# Substitutions in a helical minibinder against TsaB

## Sequences and binding site

Target, the Bacteroidota TsaB (dimerization subunit of the tRNA threonylcarbamoyltransferase complex): MSLILNIDTSEQIATVSIAENGLIFALQKNETQNKHAAFLHTAIKSLLDNLPNQKINAVAVVAGPGSYTGLRVGMSAAKGLCYALNLPLITINSLAMIGHAAVKHSTEKDAYLCPMIDARRMEVFTALYSPSLKEIIAPKAEIINEGFLNYIMNFANKVFFMGTGAIKISKIFPNSKYHITDPTEHFPSSMAMLSYSNFYERKFASLALSEPFYIKDFYGK

Starting binder, 65 residues: NRKKKLKEFLKKFFKFLSYVLSQLEEIAEENEGKDDDEYEKNIEKLEEELDKAIVKFAKEFKKKL

Predicted complex (target, then binder):
Amino acid sequence: MSLILNIDTSEQIATVSIAENGLIFALQKNETQNKHAAFLHTAIKSLLDNLPNQKINAVAVVAGPGSYTGLRVGMSAAKGLCYALNLPLITINSLAMIGHAAVKHSTEKDAYLCPMIDARRMEVFTALYSPSLKEIIAPKAEIINEGFLNYIMNFANKVFFMGTGAIKISKIFPNSKYHITDPTEHFPSSMAMLSYSNFYERKFASLALSEPFYIKDFYGK
Amino acid sequence: NRKKKLKEFLKKFFKFLSYVLSQLEEIAEENEGKDDDEYEKNIEKLEEELDKAIVKFAKEFKKKL
Repeated sequence: MSLILNIDTSEQIATVSIAENGLIFALQKNETQNKHAAFLHTAIKSLLDNLPNQKINAVAVVAGPGSYTGLRVGMSAAKGLCYALNLPLITINSLAMIGHAAVKHSTEKDAYLCPMIDARRMEVFTALYSPSLKEIIAPKAEIINEGFLNYIMNFANKVFFMGTGAIKISKIFPNSKYHITDPTEHFPSSMAMLSYSNFYERKFASLALSEPFYIKDFYGK
Repeated sequence: NRKKKLKEFLKKFFKFLSYVLSQLEEIAEENEGKDDDEYEKNIEKLEEELDKAIVKFAKEFKKKL
């Protein structure tokens, strides 16, 4: 019994979904390339109007890490809905969502997952997840260099890299030394499952204190 | 009756939210790529004002119920 509105404006193509018990039954994508704010208004209204009683139990939003304007837009929309409707807020870490999607995308069940989000220059936001999605390295900003990449690749025989920052690896190593995947098609379903897990465990964010995880928070260490 | 008032409030709230978010998105796009204190200050001020406006809307909604 969980009806969650999921807002993801962390990608160039934003999505909004309604999921029941972690399973999406309605999804809207920003396919017309409208600005995220205009898309969110129309998509959320449409999704809520199509609910029998227009009642949801929580709002989930992708909170970052990242410096993208979309994160800011999504967080503000989610907070506004939670305040107006007196609903709990759930924040989803971008790296955790990408890692979860990478497991669903992968045919190699023993691969470790290393999502990387571009943080300008040679920096990324990154984490390391086991094949069972245990957090091996917590989300952090890191400089892409040979030492860091070797450190990551020493955790397992197979490590998959993904996300907007993973292209920076090609500046350090030849393509034959690492493996990049693209789990983007699974982001909405992974977000829905993660938000359901947080709802079930009552892991809610503070409306007063929740903010997008910006690049500035990592910059300068 | 109360459900009707809630639907009208949500309609007004979404309209307000869409307007404010459009302004925020435009300012962020105009400042994209800037990596300095001025950009950070502008964004922090906007988010603070947005949070205040959201809280104000919620309080006014409670008064009218």

The site on the target was mostly helical. Small residues, including S76, A77, G80 and A84, formed its center, alongside the larger V73, L81 and Y83. The target segment from K35 to L48 lined one side, while Y68, R72, K79 and K216 offered polar or positively charged groups. Helix 1 of the binder laid F9, F13, L17 and L21 along the center, and helix 2 presented E47 and D51 to target R72 and K79.

Every structure and binding outcome here came from a prediction, not a measurement. Each step was made on, and compared with, the best design so far, called the baseline. Substitutions always refer to the binder.

## The central face and its margins

In step 1, L17W+A28K+D37N ranked lower than the starting design and was discarded. Binder L17 had rested on target A77, whereas A28 and D37 had no stable partners. The variant could not be placed reliably on the target. Tryptophan may have been too bulky for this central position, but its effect was not separated from the others.

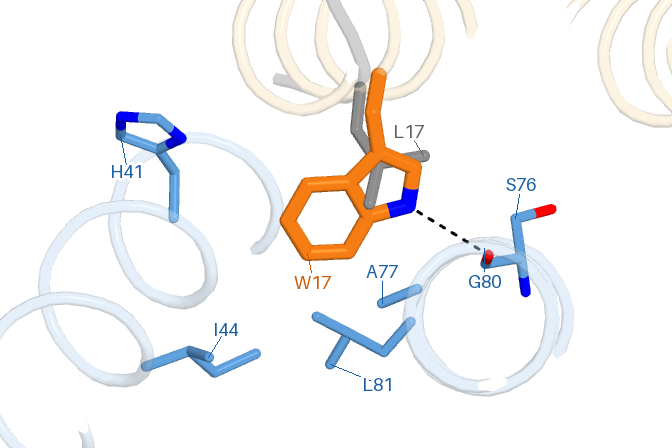
L17W near target A77, G80 and L81, with the old side chain in gray, the new one in orange and target residues in blue. These views use one predicted model apiece and draw its polar contacts as dashes; the discussion ignores those that don't recur across predictions.

Step 2, E40Q, was expected to enhance affinity and became the baseline. On helix 2, the glutamate had packed against target K216, which the glutamine only grazed. Removing a negative charge beside a lysine offered no obvious advantage, so these contacts did not explain the gain.

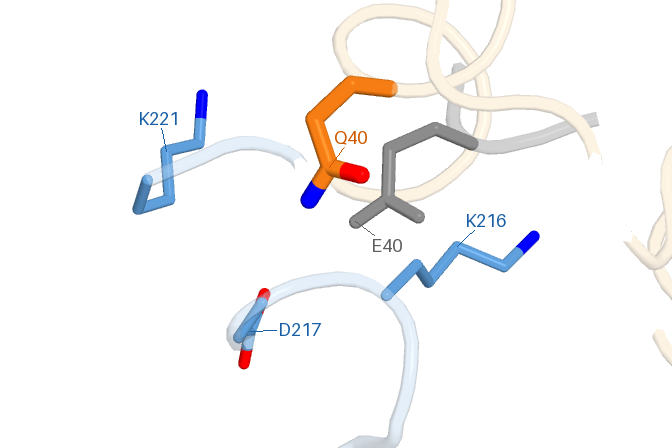
E40Q with target K216, D217 and K221.

F13M+F14Y+L21F, in step 3, was strongly disfavored by the calculation. In the baseline, binder F13 covered target A77 and G80, binder F14 met target L40, H41, I44 and A77, and binder L21 lay against target R72 and V73. No dependable binding mode remained. Although all three side chains stayed largely hydrophobic, their new shapes and the added hydroxyl probably disturbed the fit of helix 1.

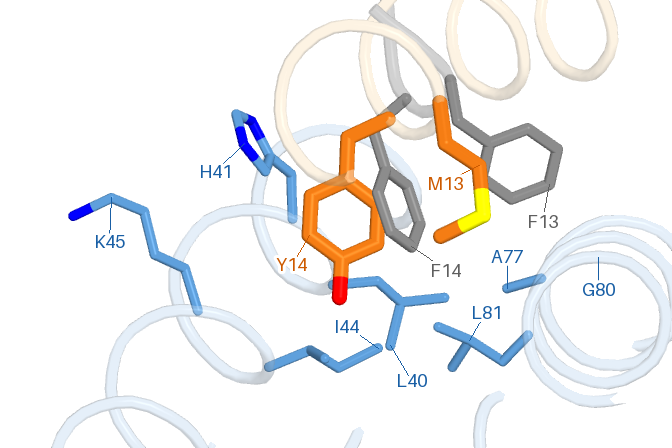
F14Y and F13M, with the variant laid onto the earlier design's pose, near target H41, I44, A77 and G80.

Step 4 introduced E26D, which ranked worse. Neither side chain engaged the target consistently, but binder L17 lost its packing against target S76. Aspartate supports helices less well than glutamate, so the cost may have arisen within helix 1 itself.

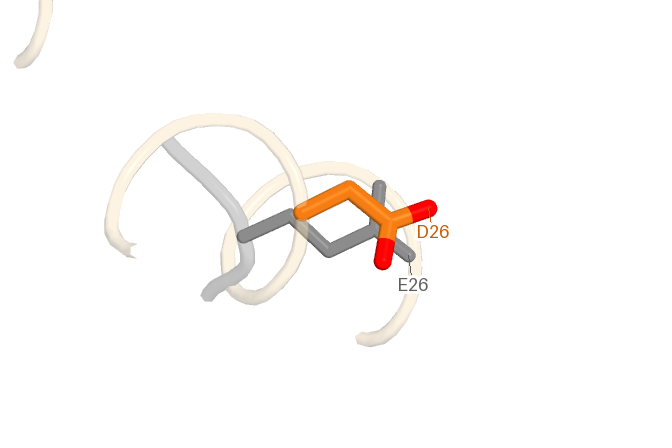
E26D, with no target residue close enough to be drawn.

In step 5, L10W+E25D+Q40N was predicted to be highly deleterious. Binder L10 and E25 had contacted target K45 and T69, respectively, and binder Q40 had brushed target K216. The variant had no reliable placement. Enlarging one side chain while shortening two others could have caused both crowding and lost reach, though no single cause was isolated.

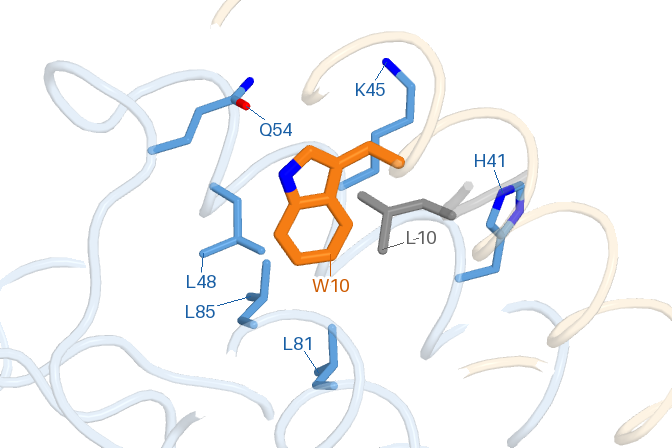
L10W among target K45, L48, L81 and L85.

## Helix 2 opposite target R72

E47Q, step 6, was expected to reduce affinity. Binder E47 had formed a salt bridge with target R72 and hydrogen bonds with target Y68 and Y214, despite lying near the like-charged target E211. Glutamine instead hydrogen-bonded to target R72 and S76, and the binder shifted. Because the two side chains are nearly the same size, the result suggested that the carboxylate's interactions were worth more than their neutral replacements.

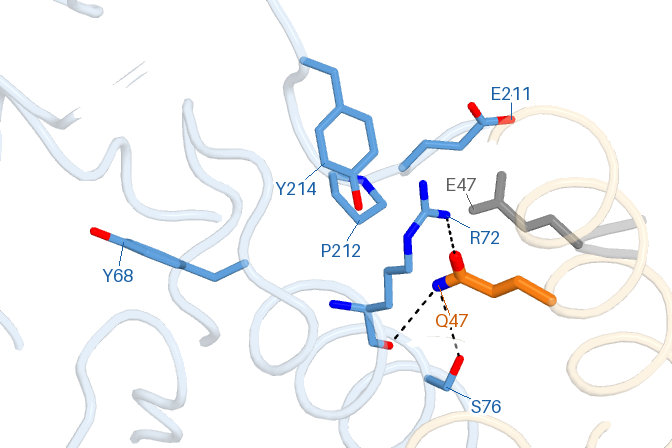
E47Q with target Y68, R72, S76, E211 and Y214.

Step 7, E47P, also ranked below the baseline. Proline still touched target R72 but made neither the salt bridge nor the hydrogen bonds, and binder L17, E25 and F61 lost contacts elsewhere. The missing charge was again a plausible cause, perhaps compounded by proline's tendency to distort helices.

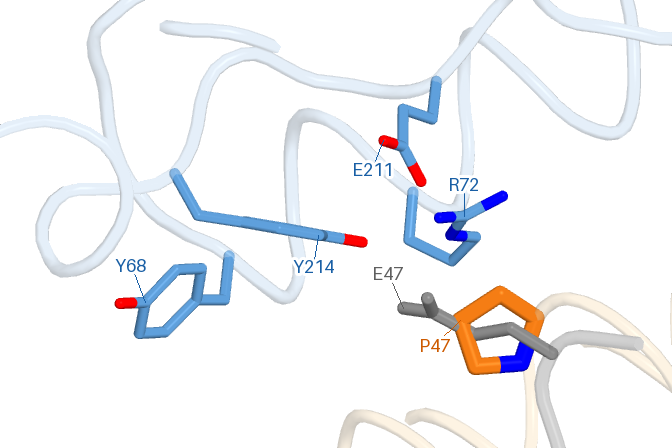
E47P beside target Y68, R72 and Y214.

## Helix 1 along target A37 to K45

In step 8, S18Y+E32A was disfavored, leaving E40Q as the only retained substitution. Binder S18 had scarcely reached target A37, whereas tyrosine spread over target A37, A38 and H41. Meanwhile, binder F14 exchanged contacts with target L40 and A77 for L81. Loop position 32 had no regular partner before or after. The penalty could have come from the loop substitution or from repacking around F14.

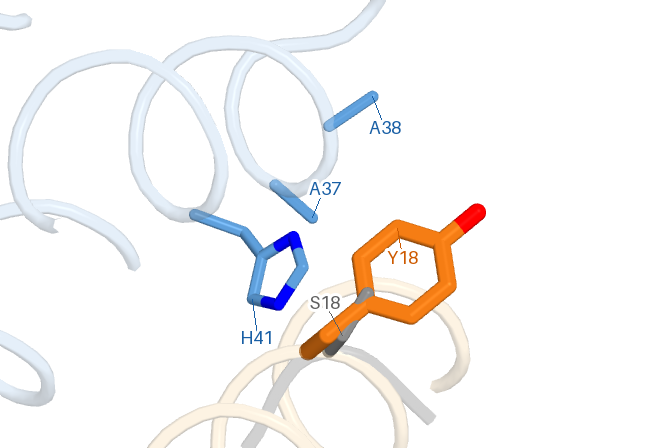
S18Y near target A37, A38 and H41, with the old binder laid onto the new pose.

Step 9 combined F14L+K15E+K62R, which ranked higher and was carried forward. The smaller L14 packed against target I44 and K45, giving up the phenylalanine's contacts with L40, H41 and A77. Binder position 15, previously free, now lightly touched target H41, and position 62 moved from target Y83 and A84 to N86. The binder shifted, bringing its F13 against target L81 and A84. Better seating of that ring may have helped, but no individual substitution could be credited.

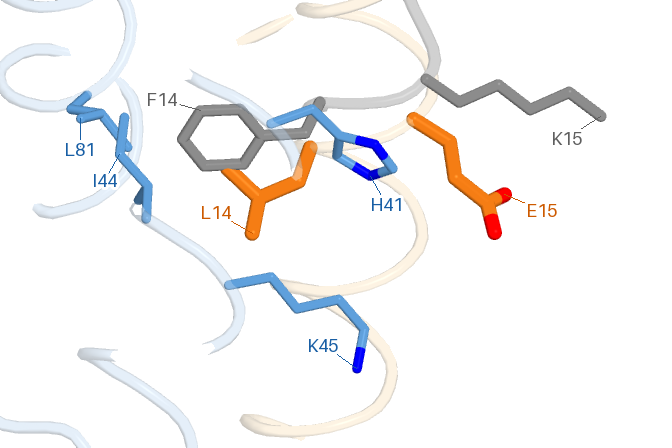
F14L and K15E near target H41, I44 and K45, with the old binder laid onto the new pose.

With F13D+S18L+L24R, step 10 ranked far lower. Binder F13 had covered target G80, L81 and A84, while binder S18 and L24 had met target H41 and R72, respectively. The calculation found no convincing arrangement for the variant. Likely liabilities were a carboxylate on a nonpolar patch and an arginine facing another arginine, although neither was tested alone.

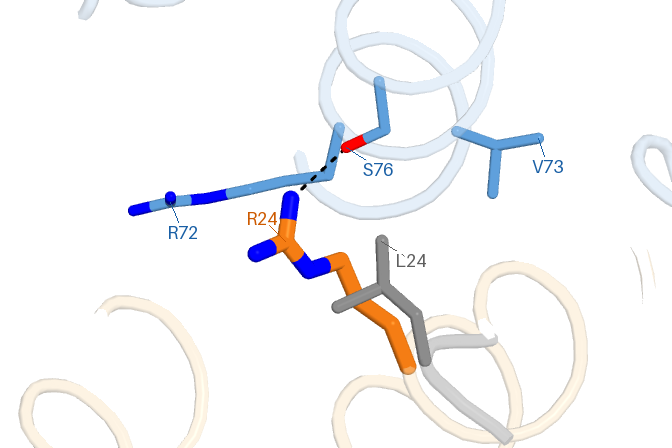
L24R opposite target R72, V73 and S76.

S22M, in step 11, was predicted to be neutral and was not kept. Serine had made only marginal contact with target A37, while methionine lay against both A37 and A38. The added packing may have been too modest to offset the cost of ordering a flexible side chain.

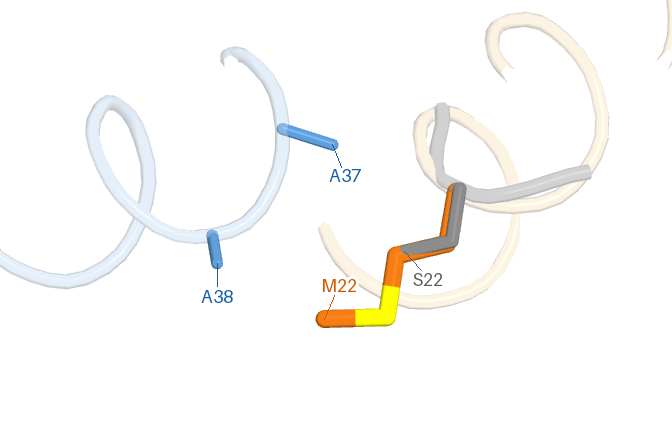
S22M with target A37 and A38.

In step 12, S18Y+A58V was favored by the calculation, and both substitutions entered the baseline. Tyrosine extended the contact at position 18 from target H41 to A37 and A38 as well. On helix 2, valine met target Y83 and A84 as alanine had, but with more nonpolar bulk. Binder L10 also reached target L48, and binder Q40 gained a hydrogen bond to target Y68. The contrast with step 8 could have reflected A58V, the retention of E32 or the smaller neighbor now at position 14.

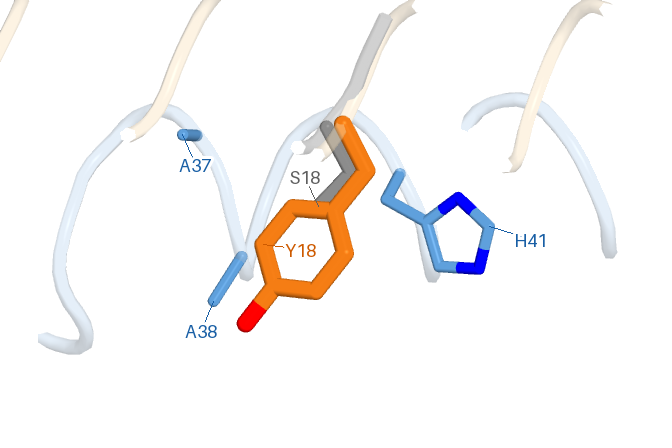
S18Y against target A37, A38 and H41.

## The flanks of the interface and the region near the binder's loop

Step 13, D37E, left the ranking essentially unchanged and was not retained. Early in helix 2, the aspartate had just reached target K221, and the longer glutamate held no persistent contact. This peripheral interaction appeared to matter little.

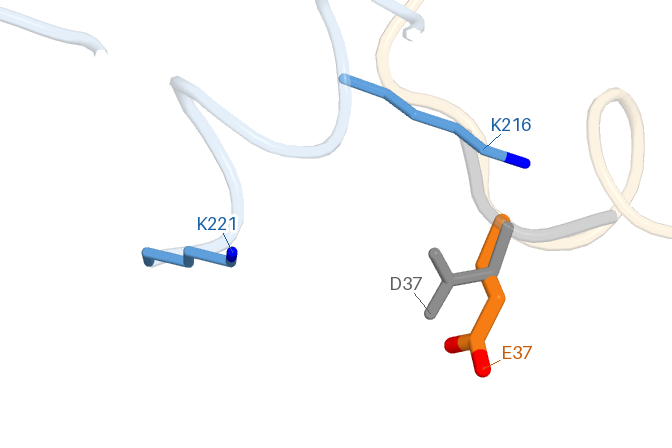
D37E near target K216 and K221.

For E44D, step 14, no appreciable change in affinity was predicted, so the baseline stood. The glutamate had lacked a stable partner, whereas aspartate formed salt bridges with target R72 and K216. Exposed ion pairs compete with water, and any benefit may also have been offset by aspartate's poorer fit to a helix.

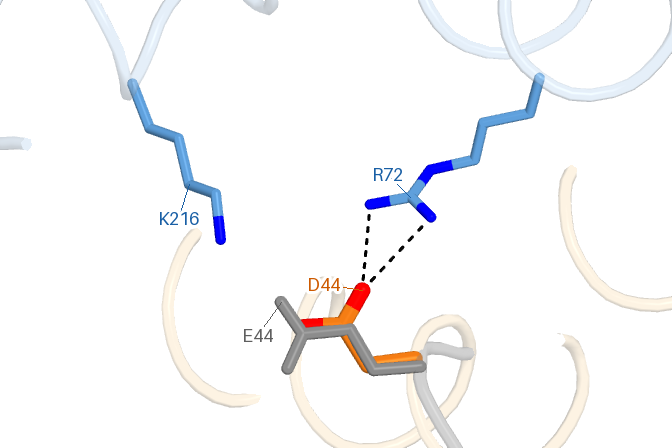
E44D with target R72 and K216.

Y18L ranked level with the baseline in step 15, and tyrosine was kept. Leucine preserved packing against target A37 and H41 but not A38. The aromatic ring and hydroxyl therefore seemed dispensable when another sizeable nonpolar side chain covered this patch.

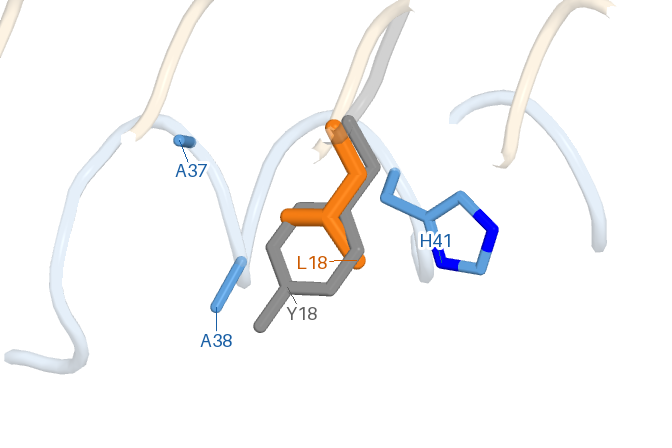
Y18L beside target A37, A38 and H41.

Step 16, Y39M, was predicted to be beneficial and was adopted. Neither residue at this helix 2 position made lasting contact with the target. Elsewhere, binder N31 came to rest on target Y68, and binder E47 lost its packing against target R72 while keeping the salt bridge. The effect was presumably indirect, perhaps an adjustment in how the binder's helices met near the loop.

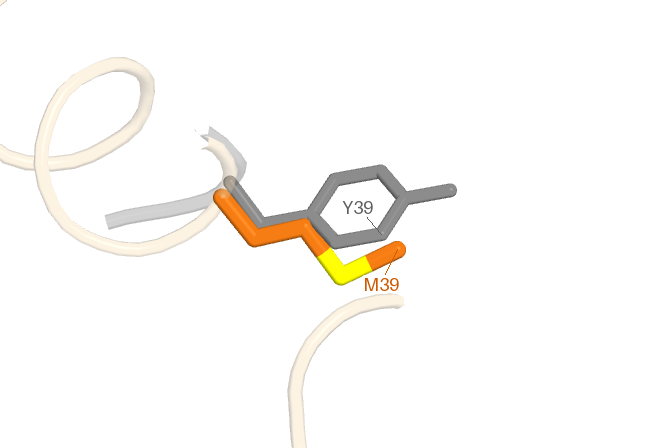
Y39M, with no target residue near enough to be shown.

In step 17, E44D+E47V ranked worse. Valine made only glancing contact with target R72 and S76, and binder D44 took over the salt bridge to R72. Binder N31 lost its contact with target Y68, and binder L14 its backbone hydrogen bond to target H41. Since E44D alone had been neutral on the previous baseline, removal of E47 was the likelier cause, consistent with steps 6 and 7. An acid one turn away apparently could not replace it.

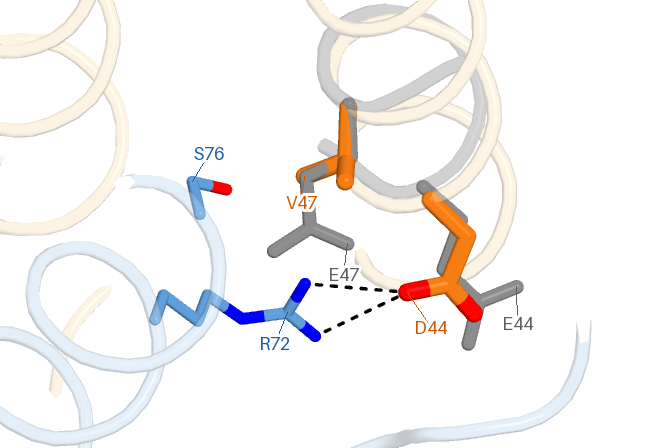
E47V and E44D with target R72 and S76.

A28G, step 18, was expected to reduce affinity and was set aside. Near the end of helix 1, alanine had nestled against target Y68 and T69. Glycine only skimmed T69, and binder N31 and E32 both lost their packing against target Y68. Removing the methyl group probably cost direct contact and loosened the helix end.

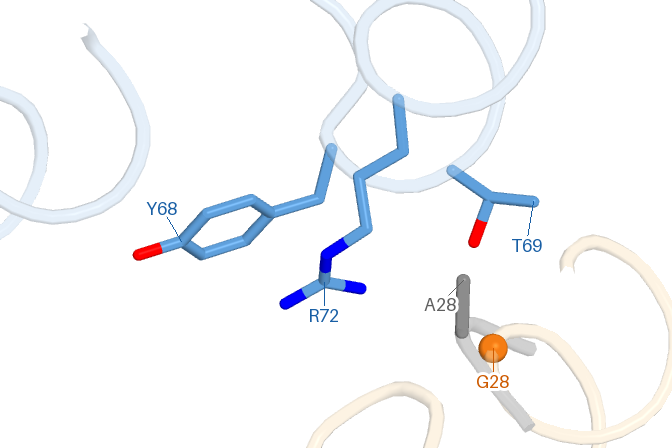
A28G near target Y68, T69 and R72.

## The complete interface

The best design was that of step 16, carrying F14L+K15E+S18Y+Y39M+E40Q+A58V+K62R. It ranked far higher than the starting binder, and its interface was predicted with confidence.

Final binder: NRKKKLKEFLKKFLEFLYYVLSQLEEIAEENEGKDDDEMQKNIEKLEEELDKAIVKFVKEFRKKL

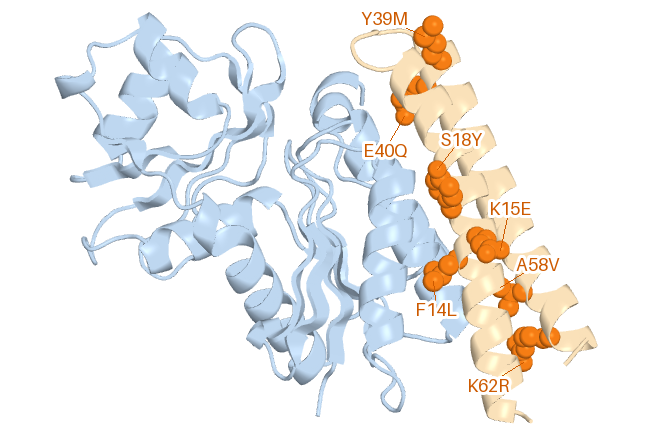
The final complex, with the target in pale blue, the binder in pale orange and side chains that differ from the start as orange spheres.

The predictions favored a binder with a closely fitted hydrophobic stripe on helix 1: F13 over target G80, L81 and A84, L17 on target A77 and L81, and L21 between target A37 and V73. Beside this stripe, leucine at binder position 14 and valine at 58 belonged to favored combinations, while tyrosine and leucine served about equally at 18.

Around that core, the favored design matched basic target residues with acids. The evidence was clearest for binder E47 opposite target R72, since every variant lacking it ranked lower. Binder D51, E29 and D35 paired with target K79, K35 and K216, respectively, but were not varied. Near the binder's loop, the calculation preferred alanine to glycine at 28, methionine to tyrosine at 39 and glutamine to glutamate at 40.

The predictions disfavored combinations that put charge or larger aromatic rings into the hydrophobic face, as well as residues of lower helix propensity at binder positions 26 and 28. Extra peripheral contacts from positions 22 and 44 brought no predicted gain by themselves.